User: Which surface does this 77-residue minibinder cover on its target, a GST C-terminal domain-containing protein from Mesangiospermae?

Target: MNCYSEDRGSKIFSSFIKFLKSKDPNDGSEQALVDELSSLDQHLKDNGPFINGEAISAADLSLAPKLFHLETCLSHFKGWNVPENLTHVHAYMKLLFEQESFKKTKAEKQYVIAGWEPKVNA

Starting binder: SNLGEEEEERLEVIQQIIAMYLLGDKTISSEDIKSVLEQKVPELKKILENEEKYEKFFVDKELFKESMDFIRKFLNQ

In silico complex, binder last:
């Protein structure tokens, strides 16, 4: 069993939440998230285009909604996007979000934003 | 209606499960499907306890309901 996505997905998501809630640009939360995304970028470069190679697997289904919430919420609440130099992460998100299984199952962005708004403004 | 942080994480889990159900064992191995569900049993129970609350957030209501039945069948084994 490849446990990559569960452990790394959890670290990416917890770093996302910390940065999303951050009110201090100097608390290191942005860089912590960038470090986790850079680790993912390297993994995709070495092993992609999906997390476990050429075929979609359970690991990708775990990561896809996390990356969607991250992209949606950081753009809306922080005006922040995944750094452009993380080209394999950008390609990966495009690949995942174009899957019919993702498009049929995703929450609409306005609901994602509304759900996170109380936590961001607390 | 507003959701808390725990509820947002639960929507992610629901999306993961619906997508896994939709793709089925021809795409996601039966072993991986079982492993994911076994790791999430407490979360699956919470999802079912609040099923109608979460249904609102998904466009394909039939797929959502089928996925909830899939979870129920798994939990009753």
């Amino acid at each position: 069993m490849n446990c990559y996505s569960e452990d790394r997905g959890s670290k990416i998501f917890s770093s996302f939440i910390k940065f999303l809630k951050s009110k201090d640009p100097n608390d290191g939360s942005e860089q912590a998230l960038v470090d986790e995304l850079s680790s993912l970028d390297q993994h995709l470069k070495d092993n992609g285009p999906f997390i476990n190679g050429e075929a979609i697997s359970a690991a990708d289904l775990s990561l896809a909604p996390k990356l969607f919430h991250l992209e949606t919420c950081l753009s809306h609440f922080k005006g922040w996007n995944v750094p452009e130099n993380l080209t394999h992460v950008h390609a990966y998100m495009k690949l995942l979000f174009e899957q019919e299984s993702f498009k049929k199952t995703k929450a609409e962005k306005q609901y994602v934003i509304a759900g996170w708004e109380p936590k961001v403004n607390a | 209606s507003n959701l808390g942080e725990e509820e947002e994480e639960r929507l992610e889990v629901i999306q993961q499960i619906i997508a896994m159900y939709l793709l089925g064992d021809k795409t996601i191995s039966s072993e991986d499907i079982k492993s994911v569900l076994e790791q999430k049993v407490p979360e699956l129970k919470k999802i079912l306890e609040n099923e109608e609350k979460y249904e609102k957030f998904f466009v394909d209501k039939e797929l959502f309901k089928e996925s909830m039945d899939f979870i129920r069948k798994f939990l009753n084994q």

Expert: It covers a mostly helical surface. The binder's first helix runs from the target's Lys21, Trp116 and Lys119, past Phe13 and Pro65, to Leu61 and Ser101. All structures and outcomes here are computed, with each effect judged by comparing modelled interfaces, and none is measured.

User: For the first round, classify the binder mutations p.Leu22Val plus p.Ser35Arg: affinity-enhancing, affinity-reducing or neutral?

Expert: Predicted to be affinity-reducing, so the start remains the current lead. Binder Leu22 rests against the target's Ser101 and Lys104, while binder Ser35, in helix 2, has no stable partner. The variant cannot be placed reliably. Valine's shorter reach and poorer fit in helices may matter, but either mutation could be responsible.

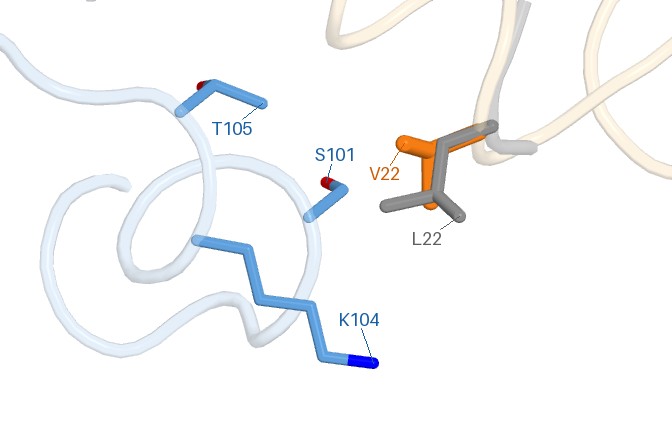
The p.Leu22Val site by target Ser101, Lys104 and Thr105, with the old side chain gray, the new one orange and target residues blue. In every panel, a dashed line is a polar contact in that particular model; only those that persist from model to model count as bonds in the text.

User: What happens to binding with p.Ile28Val?

Expert: Predicted binding stays about the same, and the mutation is not kept. In this binder loop, isoleucine touches the target's Ser57, Ala58 and Leu61, whereas valine reaches only Ala58. Binder Glu8 and Glu12 trade hydrogen bonds for salt bridges, which may compensate.

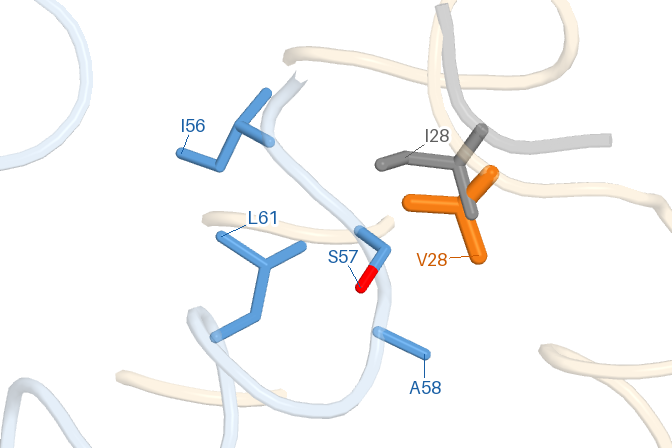
The p.Ile28Val site beside target Ile56, Ser57, Ala58 and Leu61.

User: Evaluate p.Glu5Gln with p.Ile28Asn: better binder, worse or equivalent?

Expert: A worse binder, by prediction. In the current lead, Glu5 on helix 1 forms a salt bridge with target Lys21 and lies against Trp116 and Lys119. Glutamine removes that charge, and asparagine makes a hydrophobic loop contact polar. Either could hurt, and there is no dependable model of the new contacts.

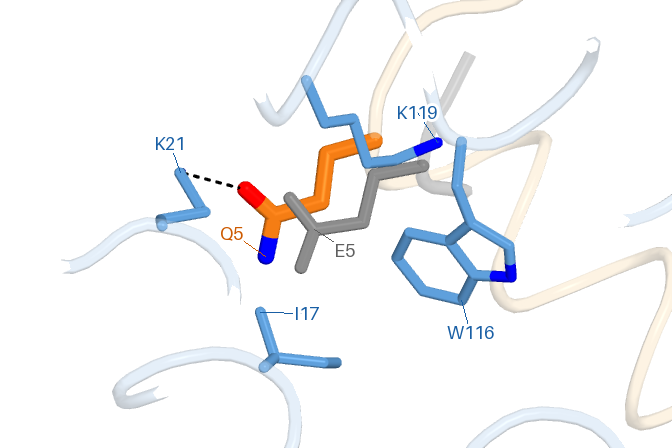
The p.Glu5Gln site among target Ile17, Lys21, Trp116 and Lys119.

User: Is p.Glu8Ser with p.Glu12Leu any cause for concern?

Expert: No, the pair is predicted to enhance binding greatly, and this variant becomes the current lead. Both sit in helix 1. Binder Ser8 keeps the hydrogen bond to the backbone of target Gly115 and the contact with Trp116. Binder Leu12 loses glutamate's hydrogen bond to target His69 but still sits among Phe13, Pro65, Lys66 and His69. That largely nonpolar patch plausibly prefers leucine to a charge that must shed water, though this round cannot divide the credit.

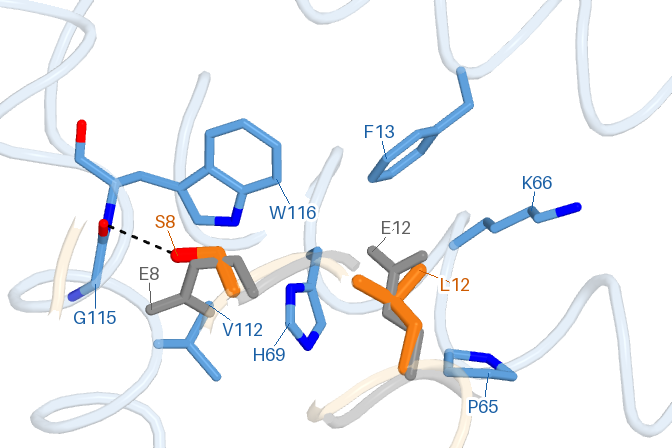
The p.Glu12Leu and p.Glu8Ser sites with target Phe13, Pro65, Lys66, His69, Gly115 and Trp116.

User: Rank p.Val59Pro against the current lead: which binds more strongly?

Expert: The variant is predicted to be stronger, and it is carried forward. Valine in this binder loop contacts target Glu108, while proline only grazes Lys103, Lys104 and Lys106. Those contacts do not explain the gain; proline may stiffen the loop in a useful shape.

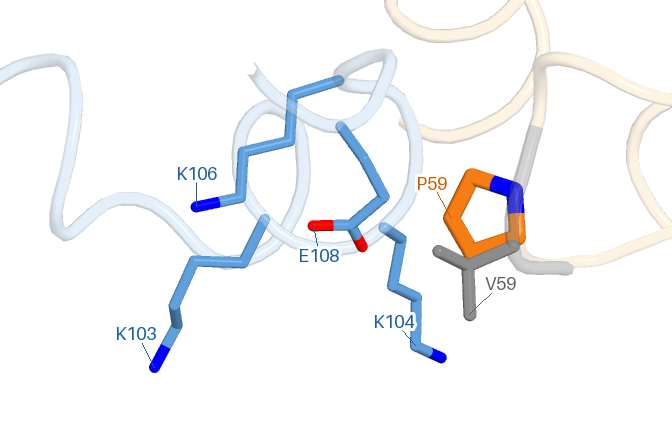
The p.Val59Pro site near target Lys103, Lys104, Lys106 and Glu108.

User: After p.Ile28Ala, does the binder hold the target more or less avidly?

Expert: Far less avidly, in the model. Alanine gives up isoleucine's contacts with target Ser57, Ala58 and Leu61 and merely brushes Ile56, while several helix 1 contacts also disappear. Since valine is tolerated in the starting design, this position seems to need some hydrophobic bulk.

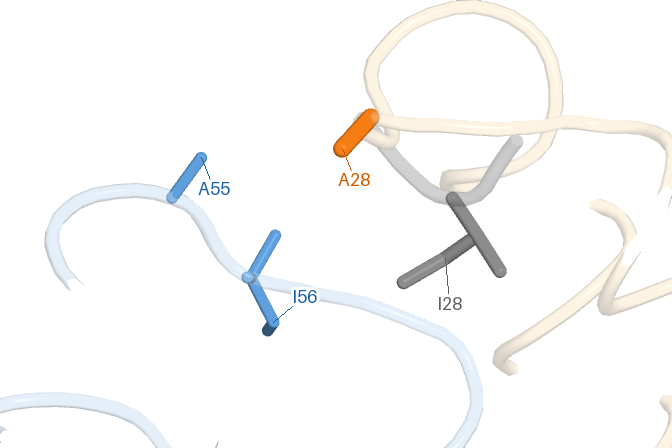
The p.Ile28Ala site by target Ala55 and Ile56, with the old binder laid onto the new pose.

User: How would you classify the effect of p.Leu12Lys on affinity?

Expert: As affinity-reducing, by prediction. The binder adopts a different pose, with Lys12 away from the target's Phe13 patch, hydrogen bonding to the backbone of target Lys106 and touching Ala107. A positive charge is probably unwelcome on a nonpolar patch that also borders target Lys66.

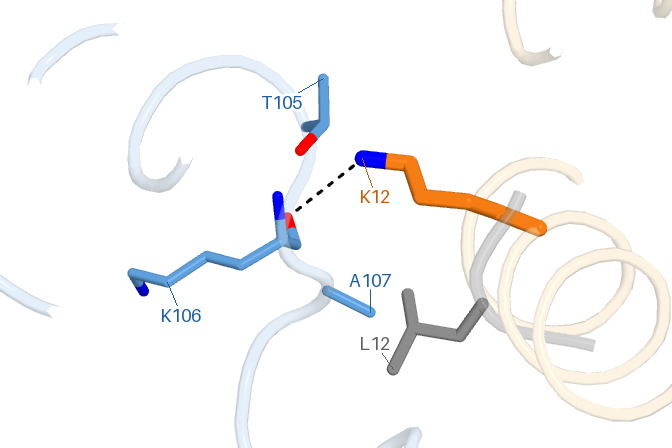
The p.Leu12Lys site by target Thr105, Lys106 and Ala107, with the old binder laid onto the new pose.

User: Suppose p.Val36Tyr goes in. What happens to binding?

Expert: Predicted binding decreases sharply. Binder Val36, in helix 2, only skims target Met1, and tyrosine finds no lasting partner. Binder Gln16 shifts from target Leu61 toward Ser62 and Pro65, but the contacts hardly account for so large a loss.

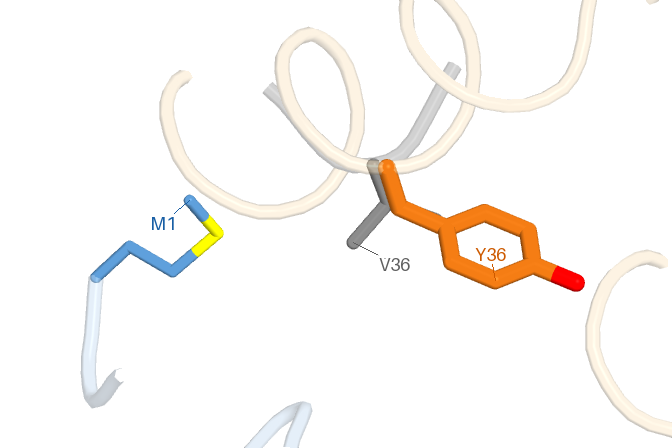
The p.Val36Tyr site with target Met1.

User: Does p.Ser8Lys with p.Asp25Gly make a better, worse or equivalent binder?

Expert: A far worse one, as computed, with no trustworthy placement on the target. Binder Ser8 bonds to the backbone of target Gly115, and lysine there might be repelled by target Lys119. Binder Asp25 has no regular target contact, but glycine could loosen its loop. The two effects cannot be separated.

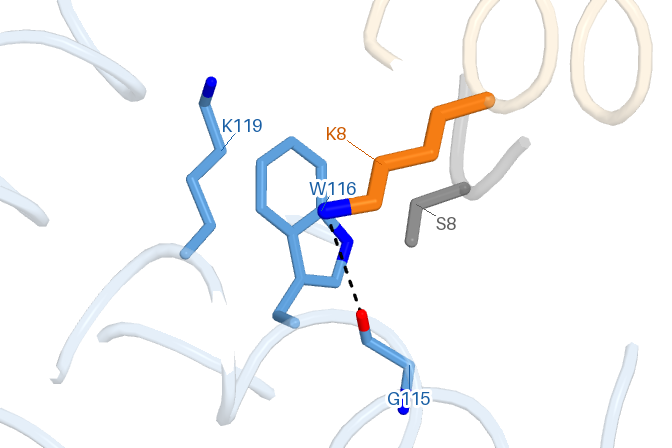
The p.Ser8Lys site by target Gly115, Trp116 and Lys119.

User: Is p.Val36Ala any cause for concern?

Expert: Yes, binding is predicted to worsen greatly. A faint contact with target Met1 gives way to a faint one with Ala58, which explains little. With both a larger and a smaller residue faring badly, valine may be the size that holds the binder's own helices in position.

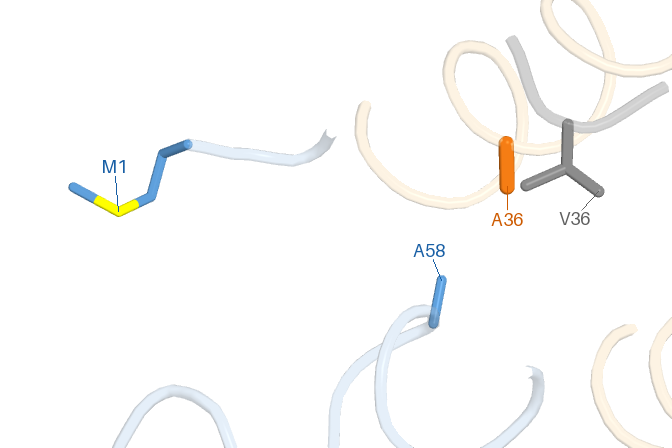
The p.Val36Ala site with target Met1 and Ala58.

User: Which binds more strongly, p.Glu6Asp or the current lead?

Expert: The current lead, by a wide predicted margin. Binder Glu6 has no consistent target contact, and aspartate scarcely reaches target Lys119. Elsewhere, binder Gln16 loses target Leu61 and binder Leu22 loses target Lys104. Aspartate is a poorer helix former, so it may unsettle helix 1.

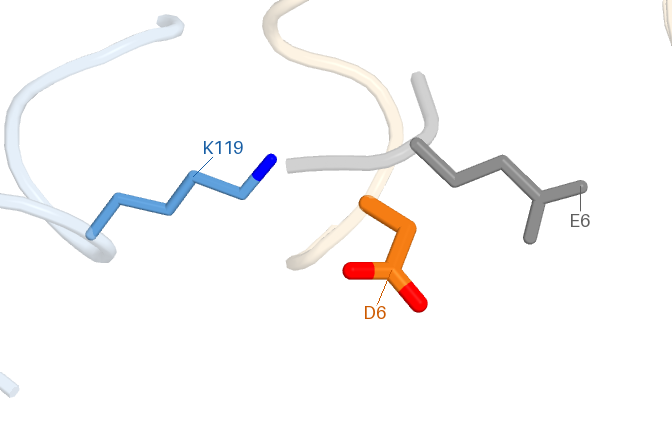
The binder's p.Glu6Asp site near target Lys119.

User: Is binding more or less avid after p.Leu3Ile?

Expert: Much less avid, the prediction suggests. Leucine in this binder loop lightly touches target Gly115 and Pro118, while isoleucine settles against Ala114 and Gly115. Binder Glu9 gains a salt bridge to target Lys119, but binder Glu5 loses its own to target Lys21. Closer local contact may come at the expense of a neighbor's alignment.

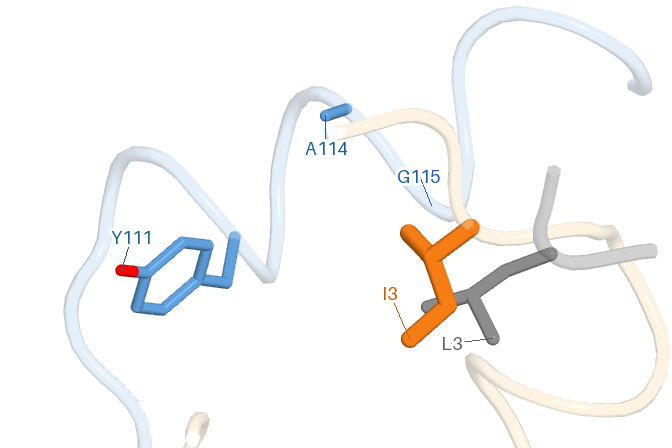
The p.Leu3Ile site by target Tyr111, Ala114 and Gly115.

User: Classify p.Lys40Arg: enhancing, reducing or neutral?

Expert: It reduces predicted affinity. Binder Lys40, in helix 2, sits just within reach of target Glu6, while arginine holds no steady contact despite having the same charge. Lysine may suit the geometry better, but so marginal a contact is thin evidence.

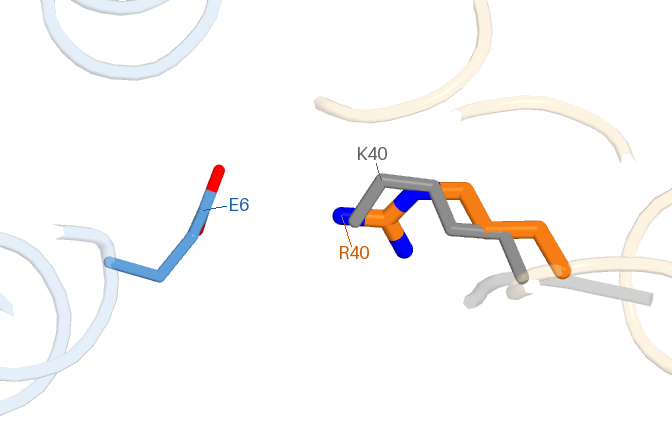
The p.Lys40Arg site near target Glu6.

User: What happens to binding if p.Asn2Met and p.Leu12Glu go in together?

Expert: Modelled binding decreases steeply. Binder position 2, in a loop, loses a glancing contact with target Pro118. Binder Glu12 occupies leucine's patch and adds a salt bridge to target Lys66, yet the salt bridge to target Lys21 and the hydrogen bond to Gly115 vanish. This fits a preference for leucine at binder position 12, although methionine may share the blame.

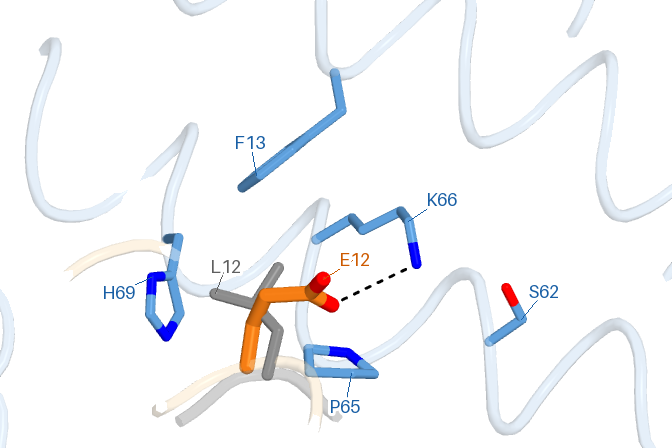
The p.Leu12Glu site among target Phe13, Ser62, Pro65, Lys66 and His69.

User: Evaluate p.Thr27Asp with p.Val36Tyr: better, worse or equivalent?

Expert: Far worse in the prediction, and its position on the target is uncertain. In the current lead, loop residue Thr27 just brushes target Ile56, as binder Val36 does target Met1. Tyrosine alone already carries a large penalty, so this round says little about aspartate.

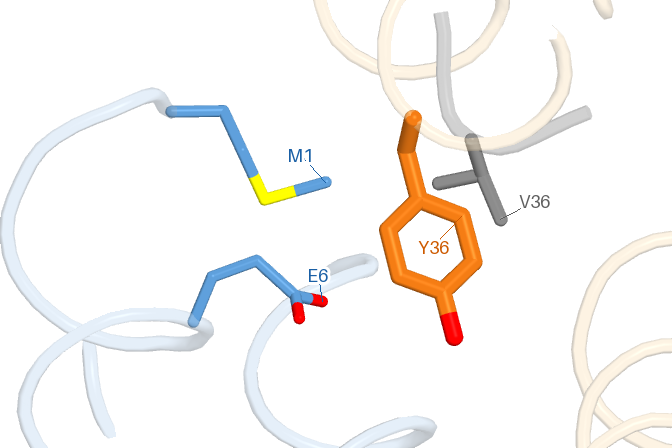
The p.Val36Tyr site by target Met1 and Glu6, with the variant laid onto the earlier design's pose.

User: Is there any reason to worry about p.Ser8Leu?

Expert: No, it is expected to enhance binding, and it joins the current lead. Leucine gives up serine's hydrogen bond to the target backbone but lies against Gly115, Trp116 and Lys119. Covering the tryptophan ring and lysine's hydrocarbon stem may be worth more than that bond. Binder Gln16 also gains a hydrogen bond to the backbone of target Ala58.

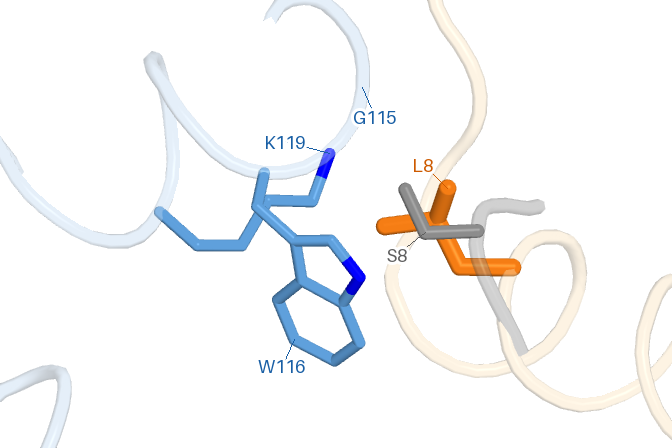
The p.Ser8Leu site by target Gly115, Trp116 and Lys119.

User: Rank p.Leu63Arg against the current lead.

Expert: The current lead is predicted to bind far more strongly. Binder Leu63, in helix 3, hardly meets target Thr105, and arginine makes no persistent contact. The interface offers little explanation; a charge here might disturb the binder's own core.

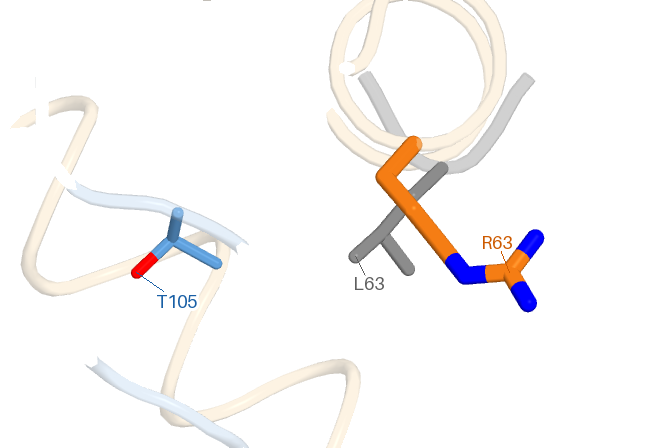
The p.Leu63Arg site near target Thr105.

User: After p.Leu8Ile with p.Asp32Glu, is the target bound more or less avidly?

Expert: More avidly, as modelled, and both are kept. Binder Ile8 retains target Trp116 and Lys119 but leaves Gly115. In binder helix 2, Asp32 only grazes target Ala58, whereas the longer Glu32 rests against it and hydrogen bonds to its backbone. Meanwhile, binder Ile28 loses target Ala58 and binder Phe57 loses target Tyr111. Glutamate's reach may help, but neither mutation is tried alone.

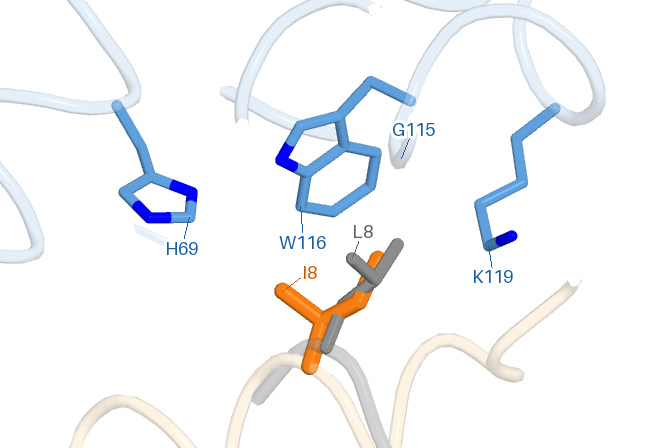
The p.Leu8Ile site among target His69, Gly115, Trp116 and Lys119.

User: Is p.Ala19Lys affinity-enhancing, affinity-reducing or neutral?

Expert: Strongly affinity-reducing, by prediction. Binder Ala19, in helix 1, sits against target Leu61, and the lysine variant yields no reliable bound arrangement. A long, charged side chain probably fits poorly into this close hydrophobic contact.

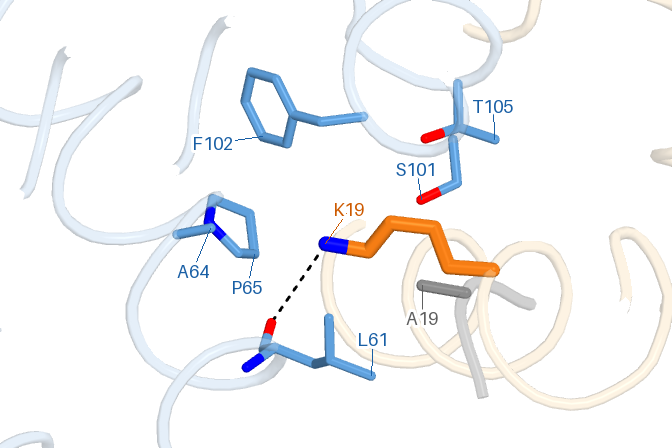
The p.Ala19Lys site among target Leu61, Ala64, Pro65, Ser101, Phe102 and Thr105.

User: Which design ranks best overall?

Expert: The one carrying p.Glu8Ile, p.Glu12Leu, p.Asp32Glu and p.Val59Pro relative to the start. Its predicted binding is far better than the start's, and its interface is modelled with confidence.

Final binder: SNLGEEEIERLLVIQQIIAMYLLGDKTISSEEIKSVLEQKVPELKKILENEEKYEKFFPDKELFKESMDFIRKFLNQ

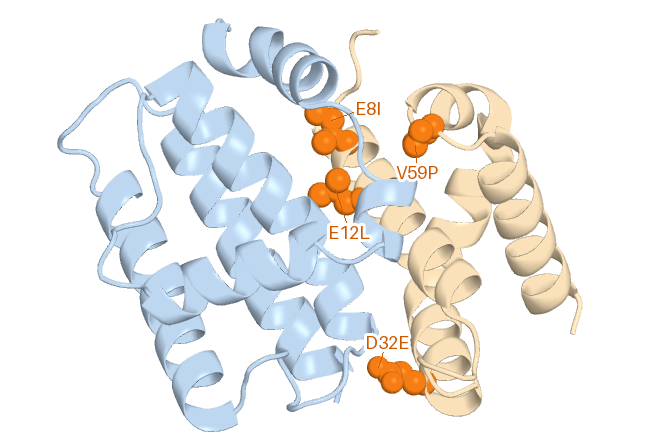
The whole final complex, with the target pale blue, the binder pale orange and side chains that differ from the start as orange spheres.

User: What does this target want from a binder?

Expert: The predictions favor a hydrophobic face on binder helix 1: leucine at position 12 for the target's Phe13 and Pro65 patch, and leucine or isoleucine at position 8 for target Trp116. Around target Leu61, they favor a small binder Ala19 alongside the bulkier Met20, Leu23 and loop residue Ile28.

Polar contacts frame that face in the final model. Binder Glu5 and Lys40 pair with target Lys21 and Glu6 respectively, binder Gln15 hydrogen bonds to target Thr105, and binder Gln16 and Glu32 bond to the backbone of target Ala58.

The predictions also favor binder Pro59 and keeping Leu3, Glu6, Val36 and Leu63, perhaps for the binder's own shape. They disfavor charge at binder positions 12, 19 and 63, shrinking position 28 to alanine, and even the conservative swaps tried at positions 3, 6 and 40.